The target is a PemK domain protein from Bacillus, a member of a family best known for toxins that cut RNA. The binder is a nanobody, a single antibody domain that usually grips its target through three loops, CDR1, CDR2 and CDR3. Both chains are numbered sequentially from their first residue, so the nanobody numbers do not follow an antibody scheme.

Target sequence: MSNHSKGDIWMYHDPDSGKRRPGIIVGYSGPNEFDVTIAKLSSQPPRTKFDLVLENWKEIELIKPSIVRTNKLYTINANRLIFKVGKIEGEQLKWITDSVVNYIIGESH

Starting nanobody: QVQLQESGGGLVQAGGSLRLSCAASGRTISDYNMGWFRKAPGKEREFVAAITSIGDSTYYADSVKGRFAFSRDNAKNTVYLQMNSLKPEDTAVYYCVAVDLGSANPFSEKSYTYWGQGTQVTVSS

Here is the predicted structure of the unmutated complex.
């Protein structure tokens, strides 16, 4: 069971809104773990420094310009993932995951 | 509002090193995402490196990763690009760039509001 990996963008059932929303997988504990941690994507303008602007949304098959809310984290069972929309990798993924870490540890800048 | 001045370019033999500096004036840069882009003749301008305001995290183009190191000195309002193991393919005009929005995408030249004049780096065989 390896249909998802870190950096994947999936549509999922959003527990806050009750709606289907896109999110990026930023963590999971391994192939035997059914839970994933996702960061919410949004089409709204950035409101905080943790709202990272994606410039390549068309290239990763998103319908409209998007941000990643790296401070809006959900740990959900993988069965709540509906379908894969795209993938972010490399330095862009590092940028996103670094922002999550900086949010958690309380960045000094 | 911020002015950027690059220095440290020049001619160097392949395998050599250079350190580029970018001094900022007008505003302190501690809250700025800073970057380096380069333009070689006949090529599109390309991303080289970025350092973000949050956490001073650094990011590099694949072609320079492991050879270049980006750092920030807030006390001197200056950023540095240490360029080691230089190759002829690194020959370009290097531009220092800045934006005061931490959420801006550091890899896109469109994200950056402020641009320096550029400094020439030439790597001979």
């Amino acid at each position: 069971m390896s249909n998802h990996s870190k950096g994947d963008i999936w549509m999922y059932h959003d527990p806050d809104s009750g709606k289907r929303r896109p999110g990026i997988i930023v963590g999971y504990s391994g192939p035997n773990e059914f839970d994933v941690t996702i960061a919410k994507l949004s089409s709204q303008p950035p409101r905080t420094k943790f709202d990272l602007v994606l410039e390549n949304w068309k290239e990763i098959e998103l319908i409209k310009p998007s941000i990643v809310r790296t401070n809006k984290l959900y740990t959900i069972n993988a069965n709540r993932l509906i379908f894969k929309v795209g993938k972010i990798e490399g330095e862009q993924l590092k940028w996103i995951t670094d922002s999550v870490v900086n949010y958690i540890i309380g960045e000094s800048h | 509002q911020v002015q950027l001045q690059e220095s440290g370019g020049g001619l160097v033999q392949a395998g050599g090193s250079l350190r580029l500096s970018c001094a900022a004036s007008g505003r302190t840069i501690s809250d700025y995402n800073m970057g380096w882009f380069r333009k070689a003749p006949g090529k599109e301008r390309e991303f080289v490196a970025a350092i973000t305001s949050i956490g001073d995290s650094t990011y590099y183009a694949d072609s320079v990763k492991g050879r270049f190191a980006f750092s920030r000195d807030n006390a001197k309002n200056t950023v540095y690009l240490q360029m080691n193991s230089l190759k002829p393919e690194d020959t370009a005009v290097y531009y220092c760039v800045a934006v005061d929005l931490g959420s801006a995408n550091p890899f896109s030249e469109k994200s950056y509001t402020y641009w320096g004049q550029g400094t020439q780096v030439t790597v001979s065989s």

The site combines three kinds of surface. A helical stretch supplies Glu91, Gln92, Lys94, Trp95, Asp98 and Asn102. A short strand supplies Asp51, Leu52 and Val53, and loops add Pro46, Thr48, Lys49, Leu54, Glu55, Asn56 and the tail residues Glu107, Ser108 and His109. It is a mostly polar, charged surface, with Trp95 as its large aromatic feature.

In the starting model, the binder's CDR2 and the framework just after it lay along the helix. Tyr59 packed against Glu91, Lys94 and Trp95 and hydrogen-bonded to Asp98, the backbones of Thr58 and Tyr60 bonded to Lys94 and Glu91, and Lys65 formed a salt bridge with Glu91. CDR3 covered Trp95 and reached the strand and Glu55.

All the structures were computer predictions, and binding was judged from those models, not measured in a laboratory. Each candidate was built on the baseline, meaning the best design up to that point.

## Candidate 1: Phe107→His

Phe107 sits in CDR3. In the baseline its aromatic ring packed against the target's Glu91, Gln92 and Trp95. The replacement put a smaller, more polar ring in its place.

The Phe107→His variant was predicted to bind the target far worse, so the baseline stayed as it was. The model did not settle on a reliable placement for His107, so its contacts cannot be read. A likely reason is that histidine offers less nonpolar surface to Trp95 than phenylalanine does.

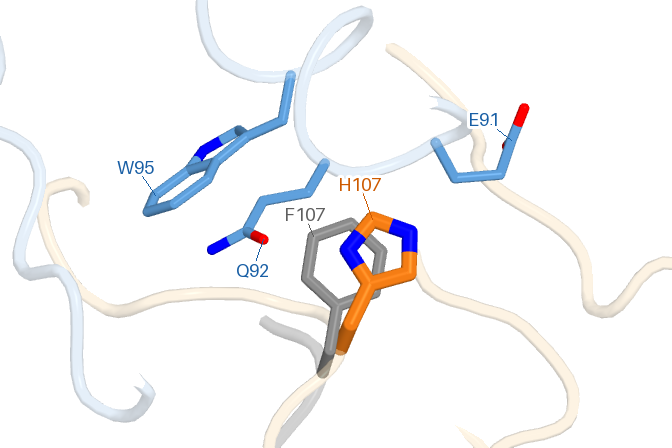
Phe107→His in close-up, with the old side chain in gray, the new one in orange, and the target's Glu91, Gln92 and Trp95 in blue. Here and below, any dashes link polar atoms that lie close in one sampled model; the text goes by what most predictions agree on, which may be fewer bonds.

## Candidate 2: Thr52→Met

Thr52 is in CDR2, where it made only slight contact with the target's Trp95. Methionine is longer and more flexible, and it lacks threonine's hydroxyl group.

It was through Thr52→Met that the binder was modified, and its predicted affinity for the target rose. The replacement became part of the baseline. Met52 itself still made only slight contact with Trp95, while Ser103, over in CDR3, now packed against Pro46. The direct contacts therefore do not explain the gain, although methionine's extra nonpolar surface near a tryptophan is at least compatible with it.

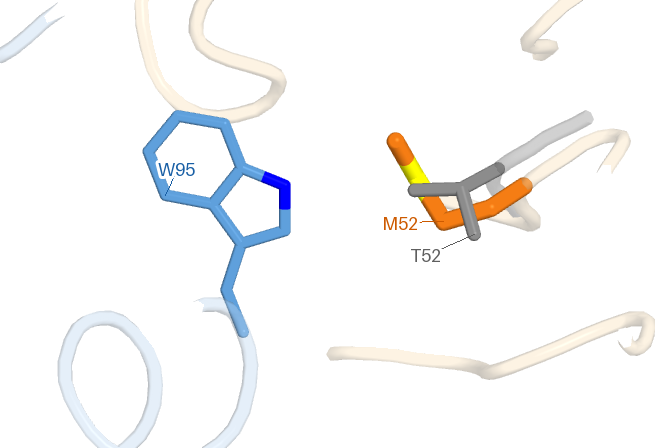
Thr52→Met in close-up, with the target's Trp95.

## Candidate 3: Ile29→Val/Gly102→Pro/Asn105→Asp

These three replacements came together. Ile29, in CDR1, had no steady contact with the target. Gly102, in CDR3, only grazed Lys49 and Leu52. Asn105, also in CDR3, packed against Glu55 and Trp95, and its side chain hydrogen-bonded to the backbone of Val53.

The verdict on this variant was stabilizing for binding, again as a prediction, and all three replacements were carried forward. Val29 still had no steady contact. Pro102 now packed against Lys49, and Asp105 kept its packing on Glu55 and Trp95 while its side-chain hydrogen bond moved to the backbone of Glu55. Proline has more nonpolar surface than glycine and is more rigid, which may have helped, but the three effects cannot be separated.

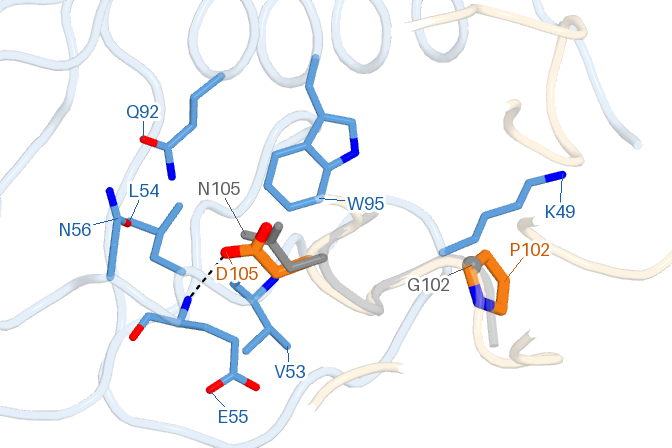
Gly102→Pro and Asn105→Asp in close-up, with the target's Lys49, Val53, Leu54, Glu55, Asn56, Gln92 and Trp95.

## Candidate 4: Ser111→Ile

Ser111 lies late in CDR3 and made only marginal contact with the target's Glu55. Isoleucine is bulkier and fully nonpolar.

The Ser111→Ile variant was predicted to bind the target far worse, and the baseline was kept. Ile111 did pack against Glu55, but the whole binder shifted. Asn33 and Met52 gained packing on Trp95, and Met52 also reached Asp98. In exchange, the backbone hydrogen bonds from Thr58 to Lys94 and from Tyr60 to Glu91 disappeared, as did Tyr59's packing on Glu91. A greasy side chain is a poor partner for a charged glutamate, and its bulk may have pushed the binder out of place.

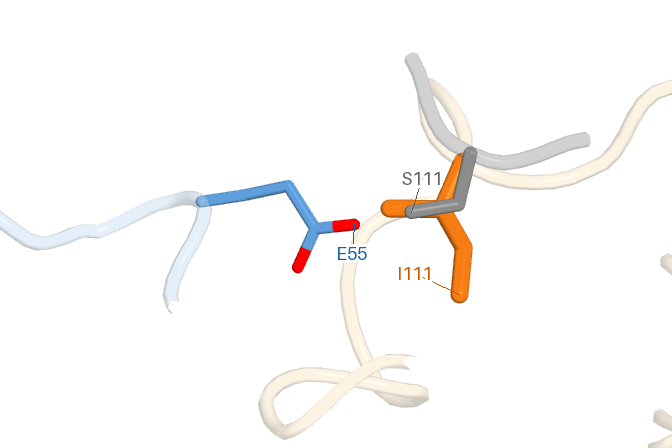
Ser111→Ile in close-up, with the target's Glu55.

## Candidate 5: Ser30→Asn/Met52→Phe/Ser111→Tyr

Ser30, in CDR1, had no steady target contact. Met52, in CDR2, lay at the edge of Trp95, and Ser111, in CDR3, at the edge of Glu55. Two of the three replacements brought in large aromatic rings.

It was through Ser30→Asn/Met52→Phe/Ser111→Tyr that the binder was modified, and its predicted affinity for the target fell steeply. The baseline did not change. None of the new side chains could be placed reliably, so the contacts offer no explanation. Added bulk at position 111 is one suspect, but the blame cannot be assigned within the trio.

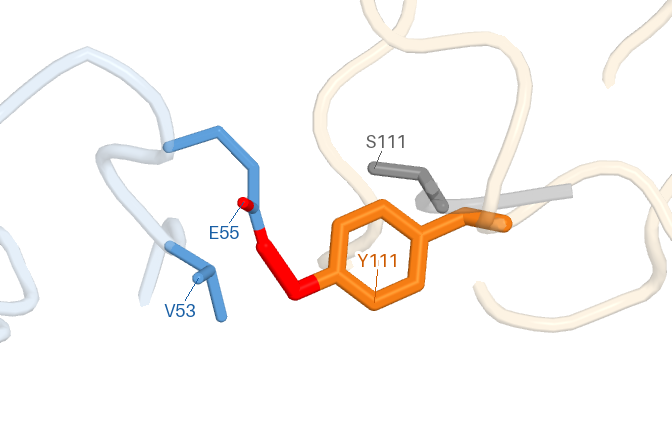
Ser111→Tyr in close-up, with the target's Val53 and Glu55.

## Candidate 6: Tyr59→Trp

Tyr59, in CDR2, was one of the busiest residues in the baseline. It packed against Glu91, Lys94 and Trp95 and hydrogen-bonded to Asp98. Tryptophan keeps the aromatic character but is larger and has no hydroxyl group.

This variant's verdict was strongly destabilizing for binding, according to the prediction, and the baseline stood. No trustworthy placement emerged for Trp59. The larger ring may not have fitted the space tyrosine occupied, and the loss of the hydroxyl could have cost the bond to Asp98.

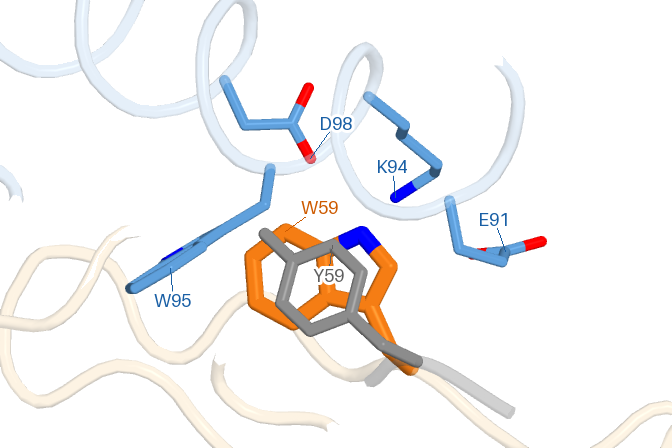
Tyr59→Trp in close-up, with the target's Glu91, Lys94, Trp95 and Asp98.

## Candidate 7: Ser57→Asn/Leu101→Asp/Thr113→Asp

Ser57, in CDR2, just brushed the target's Asp98. Leu101 and Thr113, both in CDR3, had no steady contact with the target. The replacements gave position 57 a longer polar side chain and the other two positions a negative charge.

The Ser57→Asn/Leu101→Asp/Thr113→Asp variant was predicted to bind the target better, and all three replacements joined the baseline. Asn57 packed against Asp98 and hydrogen-bonded to Asn102. Asp101 and Asp113 still made no steady contact, while Lys110 now packed against Glu55. Asparagine's longer amide side chain suits this polar stretch of helix, which is a plausible source of the gain, though the two aspartates may have contributed indirectly.

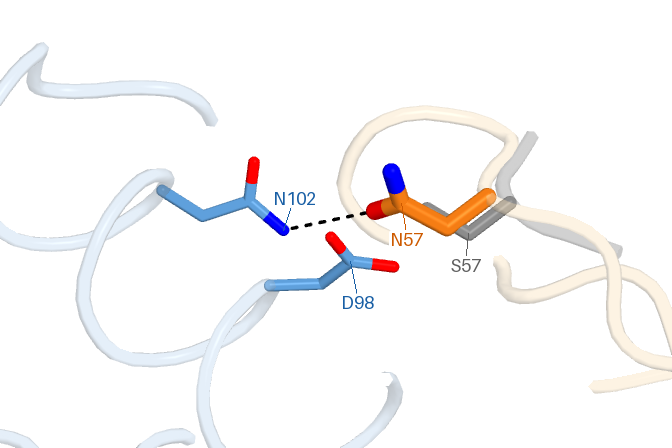
Ser57→Asn in close-up, with the target's Asp98 and Asn102.

## Candidate 8: Ser53→Arg/Ile54→Met/Ser103→Gly

In the baseline, Ser53 of CDR2 packed against His109, and its neighbor Ile54 packed against Lys49, Asn102 and Glu107. In CDR3, Ser103 packed against Pro46, its side chain hydrogen-bonded to the backbones of Thr48 and Asp51, and its own backbone paired with that of Val53.

It was through Ser53→Arg/Ile54→Met/Ser103→Gly that the binder was modified, and its predicted affinity for the target held steady. With no gain, the baseline was retained. Arg53 made less contact with His109, while Met54 kept Ile54's contacts and added Phe50 and His109. Gly103 lost everything its side chain had provided but kept the backbone pairing with Val53. The wider reach of Met54 may have offset those losses.

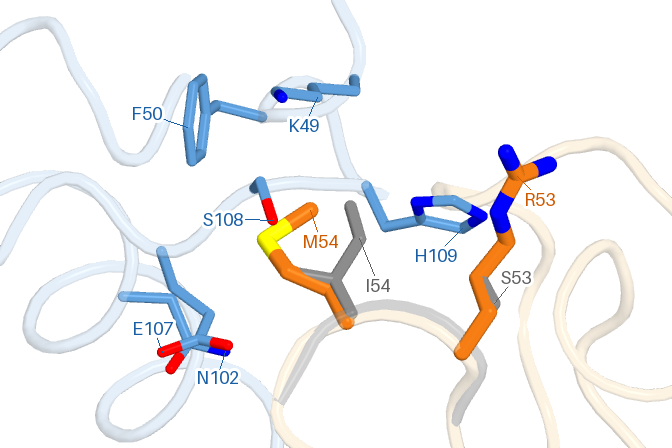
Ser53→Arg and Ile54→Met in close-up, with the target's Lys49, Phe50, Asn102, Glu107, Ser108 and His109.

## Candidate 9: Gly55→Tyr/Ser103→Val/Ser108→Asp

Gly55, in CDR2, lightly touched Asn102, Glu107 and the target's Ser108. The binder's Ser103 had the strand contacts just described, and its Ser108, in CDR3, packed against Glu55.

The verdict was strongly destabilizing for binding in the prediction, and the baseline remained in place. Yet there were new contacts. Tyr55 packed against Asn102, Ile105 and Ser108 of the target, and its side chain hydrogen-bonded to the backbone of Glu107. Val103 packed against Pro46, Lys49, Asp51, Leu52 and Val53 and kept the backbone pairing. Asp108 hydrogen-bonded to Asn56 but sat close to Glu55. Ile54, Pro102 and Lys110 lost packing on Glu107, Lys49 and Glu55, respectively. Repulsion between Asp108 and Glu55, both negative, probably contributed, but no single replacement can be blamed.

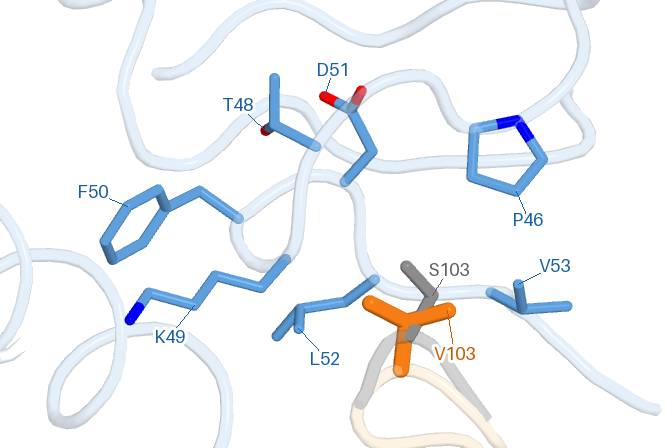
Ser103→Val in close-up, with the target's Pro46, Thr48, Lys49, Phe50, Asp51, Leu52 and Val53.

## Candidate 10: Ile54→Tyr/Ser103→Trp/Asp105→Ile

Ile54 and Ser103 had the contacts given for candidate 8. Asp105 packed against Glu55 and Trp95, with its side chain hydrogen-bonded to the backbone of Glu55. Nearby, Lys110 formed a salt bridge with Glu55.

The Ile54→Tyr/Ser103→Trp/Asp105→Ile variant was predicted to bind the target much less well, and the baseline was left alone. Tyr54 added Phe50 to its contacts and a side-chain hydrogen bond to the backbone of Glu107. Trp103 packed against Pro46, Arg47, Thr48 and Lys49 and bonded to the backbone of Thr48, but the pairing with Val53 was gone. Ile105 packed against Val53, Glu55 and Trp95 without a hydrogen bond. Ser108 and Lys110 both let go of Glu55. Losing a salt bridge and polar bonds around a charged residue is a reasonable explanation, shared among the three changes.

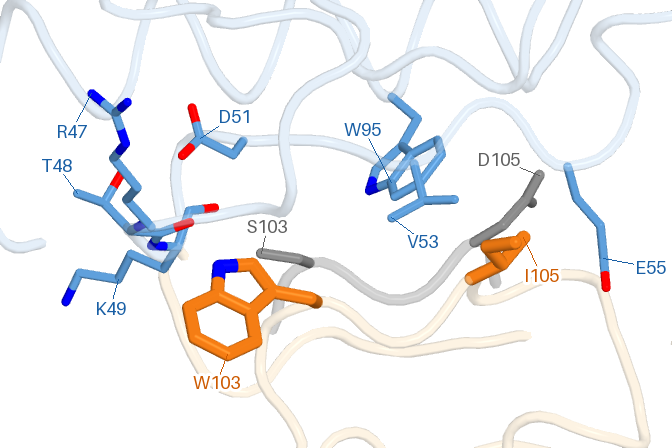
Ser103→Trp and Asp105→Ile in close-up, with the target's Arg47, Thr48, Lys49, Asp51, Val53, Glu55 and Trp95.

## Candidate 11: Pro106→Phe

Pro106, in CDR3, packed against Trp95 right beside Phe107. Phenylalanine put a second large ring next to the first.

It was through Pro106→Phe that the binder was modified, and its predicted affinity for the target fell. The baseline was unchanged. Phe106 packed against Glu91 and Trp95, but Phe107 lost its own packing on Trp95. The new ring seems to have gained its place at its neighbor's expense.

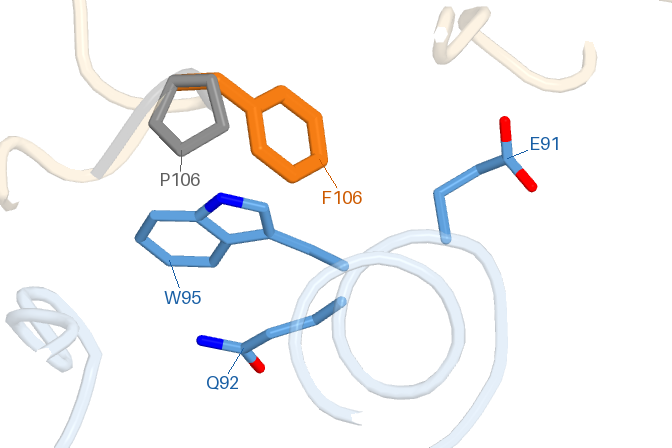
Pro106→Phe in close-up, with the target's Glu91, Gln92 and Trp95.

## Candidate 12: Ser108→Lys

The binder's Ser108 packed against Glu55. Lysine brought a long side chain with a positive charge toward that negative residue.

The verdict was neutral for binding, as modelled, and the baseline carried on. Lys108 packed against Glu55, as serine had, with no new salt bridge. Opposite charges might have been expected to help, but Lys110 already paired with Glu55, which may have left little to gain.

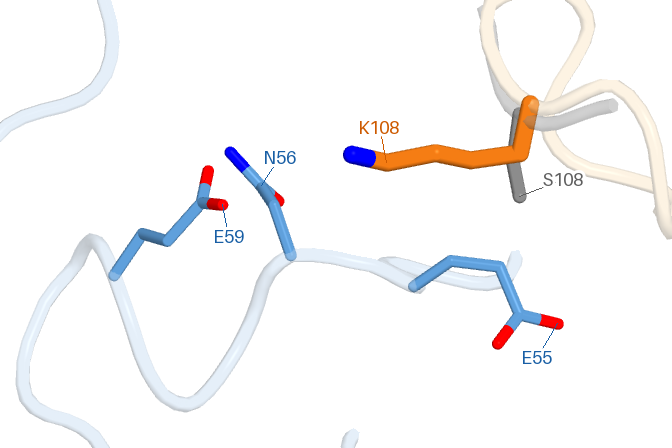
Ser108→Lys in close-up, with the target's Glu55, Asn56 and Glu59.

## Candidate 13: Ser53→Lys/Ser103→Asp/Ser108→Asn

Here three serines were replaced at once: Ser53, packed against His109; Ser103, bonded to the strand and the loop before it; and Ser108, packed against Glu55.

The Ser53→Lys/Ser103→Asp/Ser108→Asn variant was predicted to bind the target far worse, and the baseline was not updated. Lys53 made less contact with His109. Asp103 kept the backbone pairing with Val53 and packed against Pro46, Lys49 and Asp51, but lost the side-chain hydrogen bonds. Asn108 still packed against Glu55, while Lys110 lost both its packing and its salt bridge there. Placing Asp103 against the like-charged Asp51 was probably unfavorable, though the other two changes may share the cost.

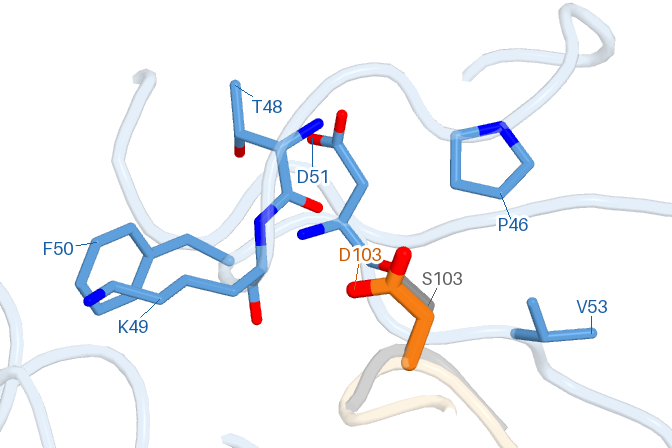
Ser103→Asp in close-up, with the target's Pro46, Thr48, Lys49, Phe50, Asp51 and Val53.

## Candidate 14: Tyr32→Leu/Ser103→Gly/Ser108→Ala

Tyr32, in CDR1, had no steady contact with the target. Ser103 and Ser108 had the same roles as before, and both were now cut back to smaller side chains.

It was through Tyr32→Leu/Ser103→Gly/Ser108→Ala that the binder was modified, and its predicted affinity for the target stayed about the same. The baseline was kept. Leu32 remained out of contact, Ala108 still packed against Glu55, and Gly103 kept only the backbone pairing with Val53. Ile54 gained packing on the target's Ser108, and the backbone of Gly55 bonded to that of His109. These small gains may have balanced the lost side-chain bonds.

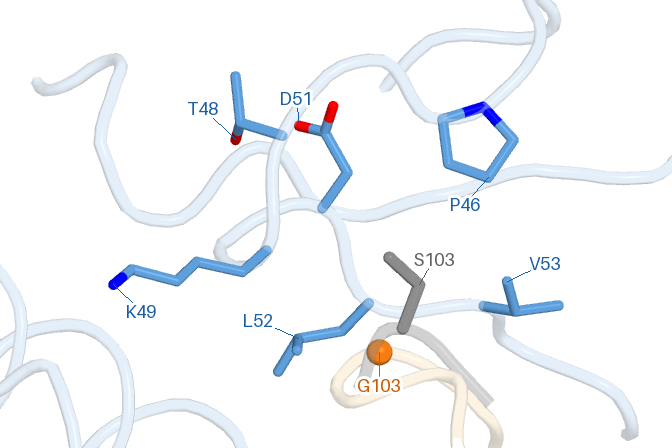
Ser103→Gly in close-up, with the target's Pro46, Thr48, Lys49, Asp51, Leu52 and Val53.

## Candidate 15: Tyr59→Ala/Ser103→Tyr/Ser108→Tyr

This candidate removed the ring of Tyr59, with its packing on Glu91, Lys94 and Trp95 and its bond to Asp98. It also added rings at Ser103, on the strand side, and at Ser108, beside Glu55.

The verdict was strongly destabilizing for binding, as a prediction, and the baseline held. None of the three new side chains had a dependable placement. Alanine cannot replace tyrosine's aromatic surface or its hydrogen bond, which is a likely part of the loss, but the two added tyrosines prevent a clean attribution.

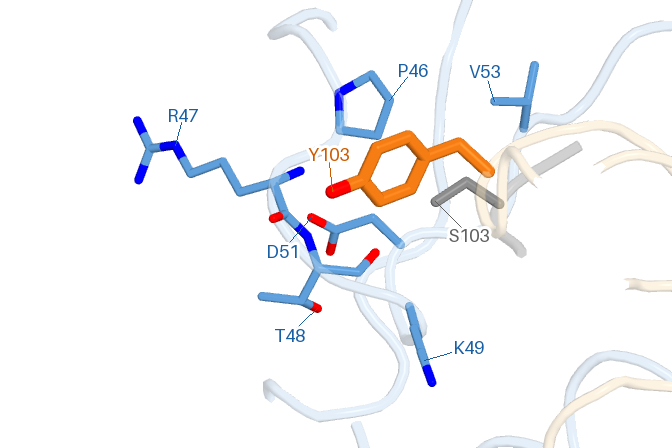
Ser103→Tyr in close-up, with the target's Pro46, Arg47, Thr48, Lys49, Asp51 and Val53.

## Candidate 16: Asp31→Glu/Ser103→Trp/Pro106→Met

Asp31, in CDR1, only grazed His109. Ser103 held its strand contacts, and Pro106 packed against Trp95.

The Asp31→Glu/Ser103→Trp/Pro106→Met variant was predicted to bind the target worse, so the baseline stayed. Glu31 lost its slight contact. Trp103 packed against Pro46, Thr48 and Val53 and kept the backbone pairing, but not serine's side-chain bonds. Met106 still packed against Trp95, and Met52 joined it there. The extra packing did not pay off, and the contacts do not show which replacement was responsible.

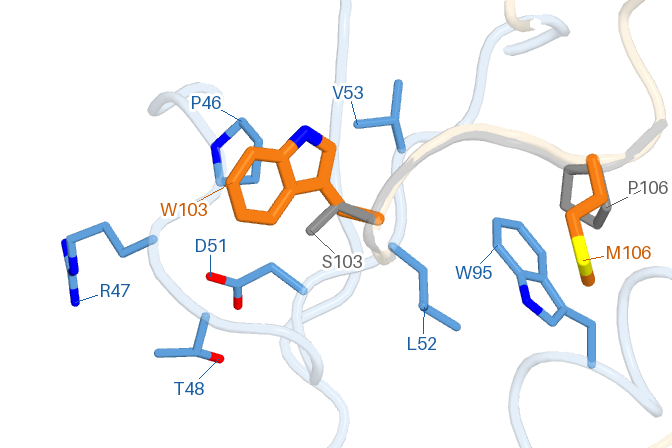
Ser103→Trp and Pro106→Met in close-up, with the target's Pro46, Arg47, Thr48, Asp51, Leu52, Val53 and Trp95.

## The design that came out ahead

The best design overall was the baseline set by candidate 7. It carried Ile29→Val, Thr52→Met, Ser57→Asn, Leu101→Asp, Gly102→Pro, Asn105→Asp and Thr113→Asp, and it was predicted to bind far better than the starting nanobody.

Final nanobody: QVQLQESGGGLVQAGGSLRLSCAASGRTVSDYNMGWFRKAPGKEREFVAAIMSIGDNTYYADSVKGRFAFSRDNAKNTVYLQMNSLKPEDTAVYYCVAVDDPSADPFSEKSYDYWGQGTQVTVSS

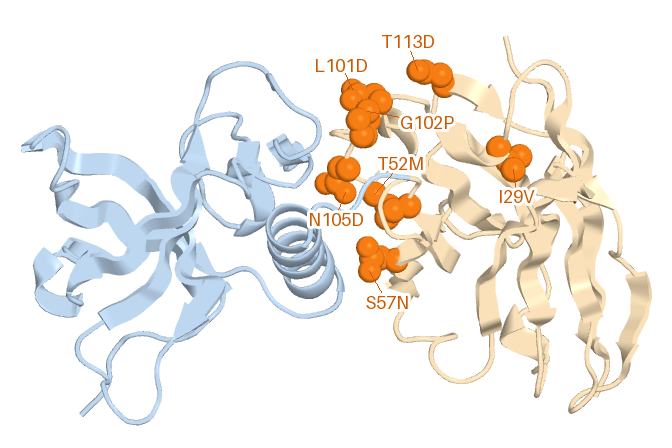
The whole final complex, with the target in pale blue, the binder in pale orange, and the side chains that differ from the start as orange spheres.

## What this target wants from a binder

The predictions favor an aromatic anchor on the helix. Tyr59 offers both a ring and a hydrogen bond to Asp98, and neither tryptophan nor, in a combined change, alanine replaced it. Phe107 belongs against Trp95, where histidine fared far worse. Pro106 is best left compact, since phenylalanine there displaced its neighbor.

Around these anchors, the surface favors modest polar side chains. Asn57 suits Asp98 and Asn102, and Asp105 can bond to the backbone of Glu55, although both arrived alongside other changes. Lys65 and Lys110 supply positive charge to Glu91 and Glu55. A further lysine at position 108 added nothing, and aspartate there was part of a much weaker candidate.

Position 103 calls for restraint. Glycine was tolerated twice in combinations, which suggests that the backbone pairing with Val53 matters more than the serine side chain. Valine, tryptophan, aspartate and tyrosine all appeared in weaker candidates, though never alone. Position 111 should stay small, because isoleucine alone shifted the whole binder.

The broader lesson is that more contact is not the same as better predicted binding. Several candidates gained packing and still lost ground, often as polar or charged partners elsewhere let go.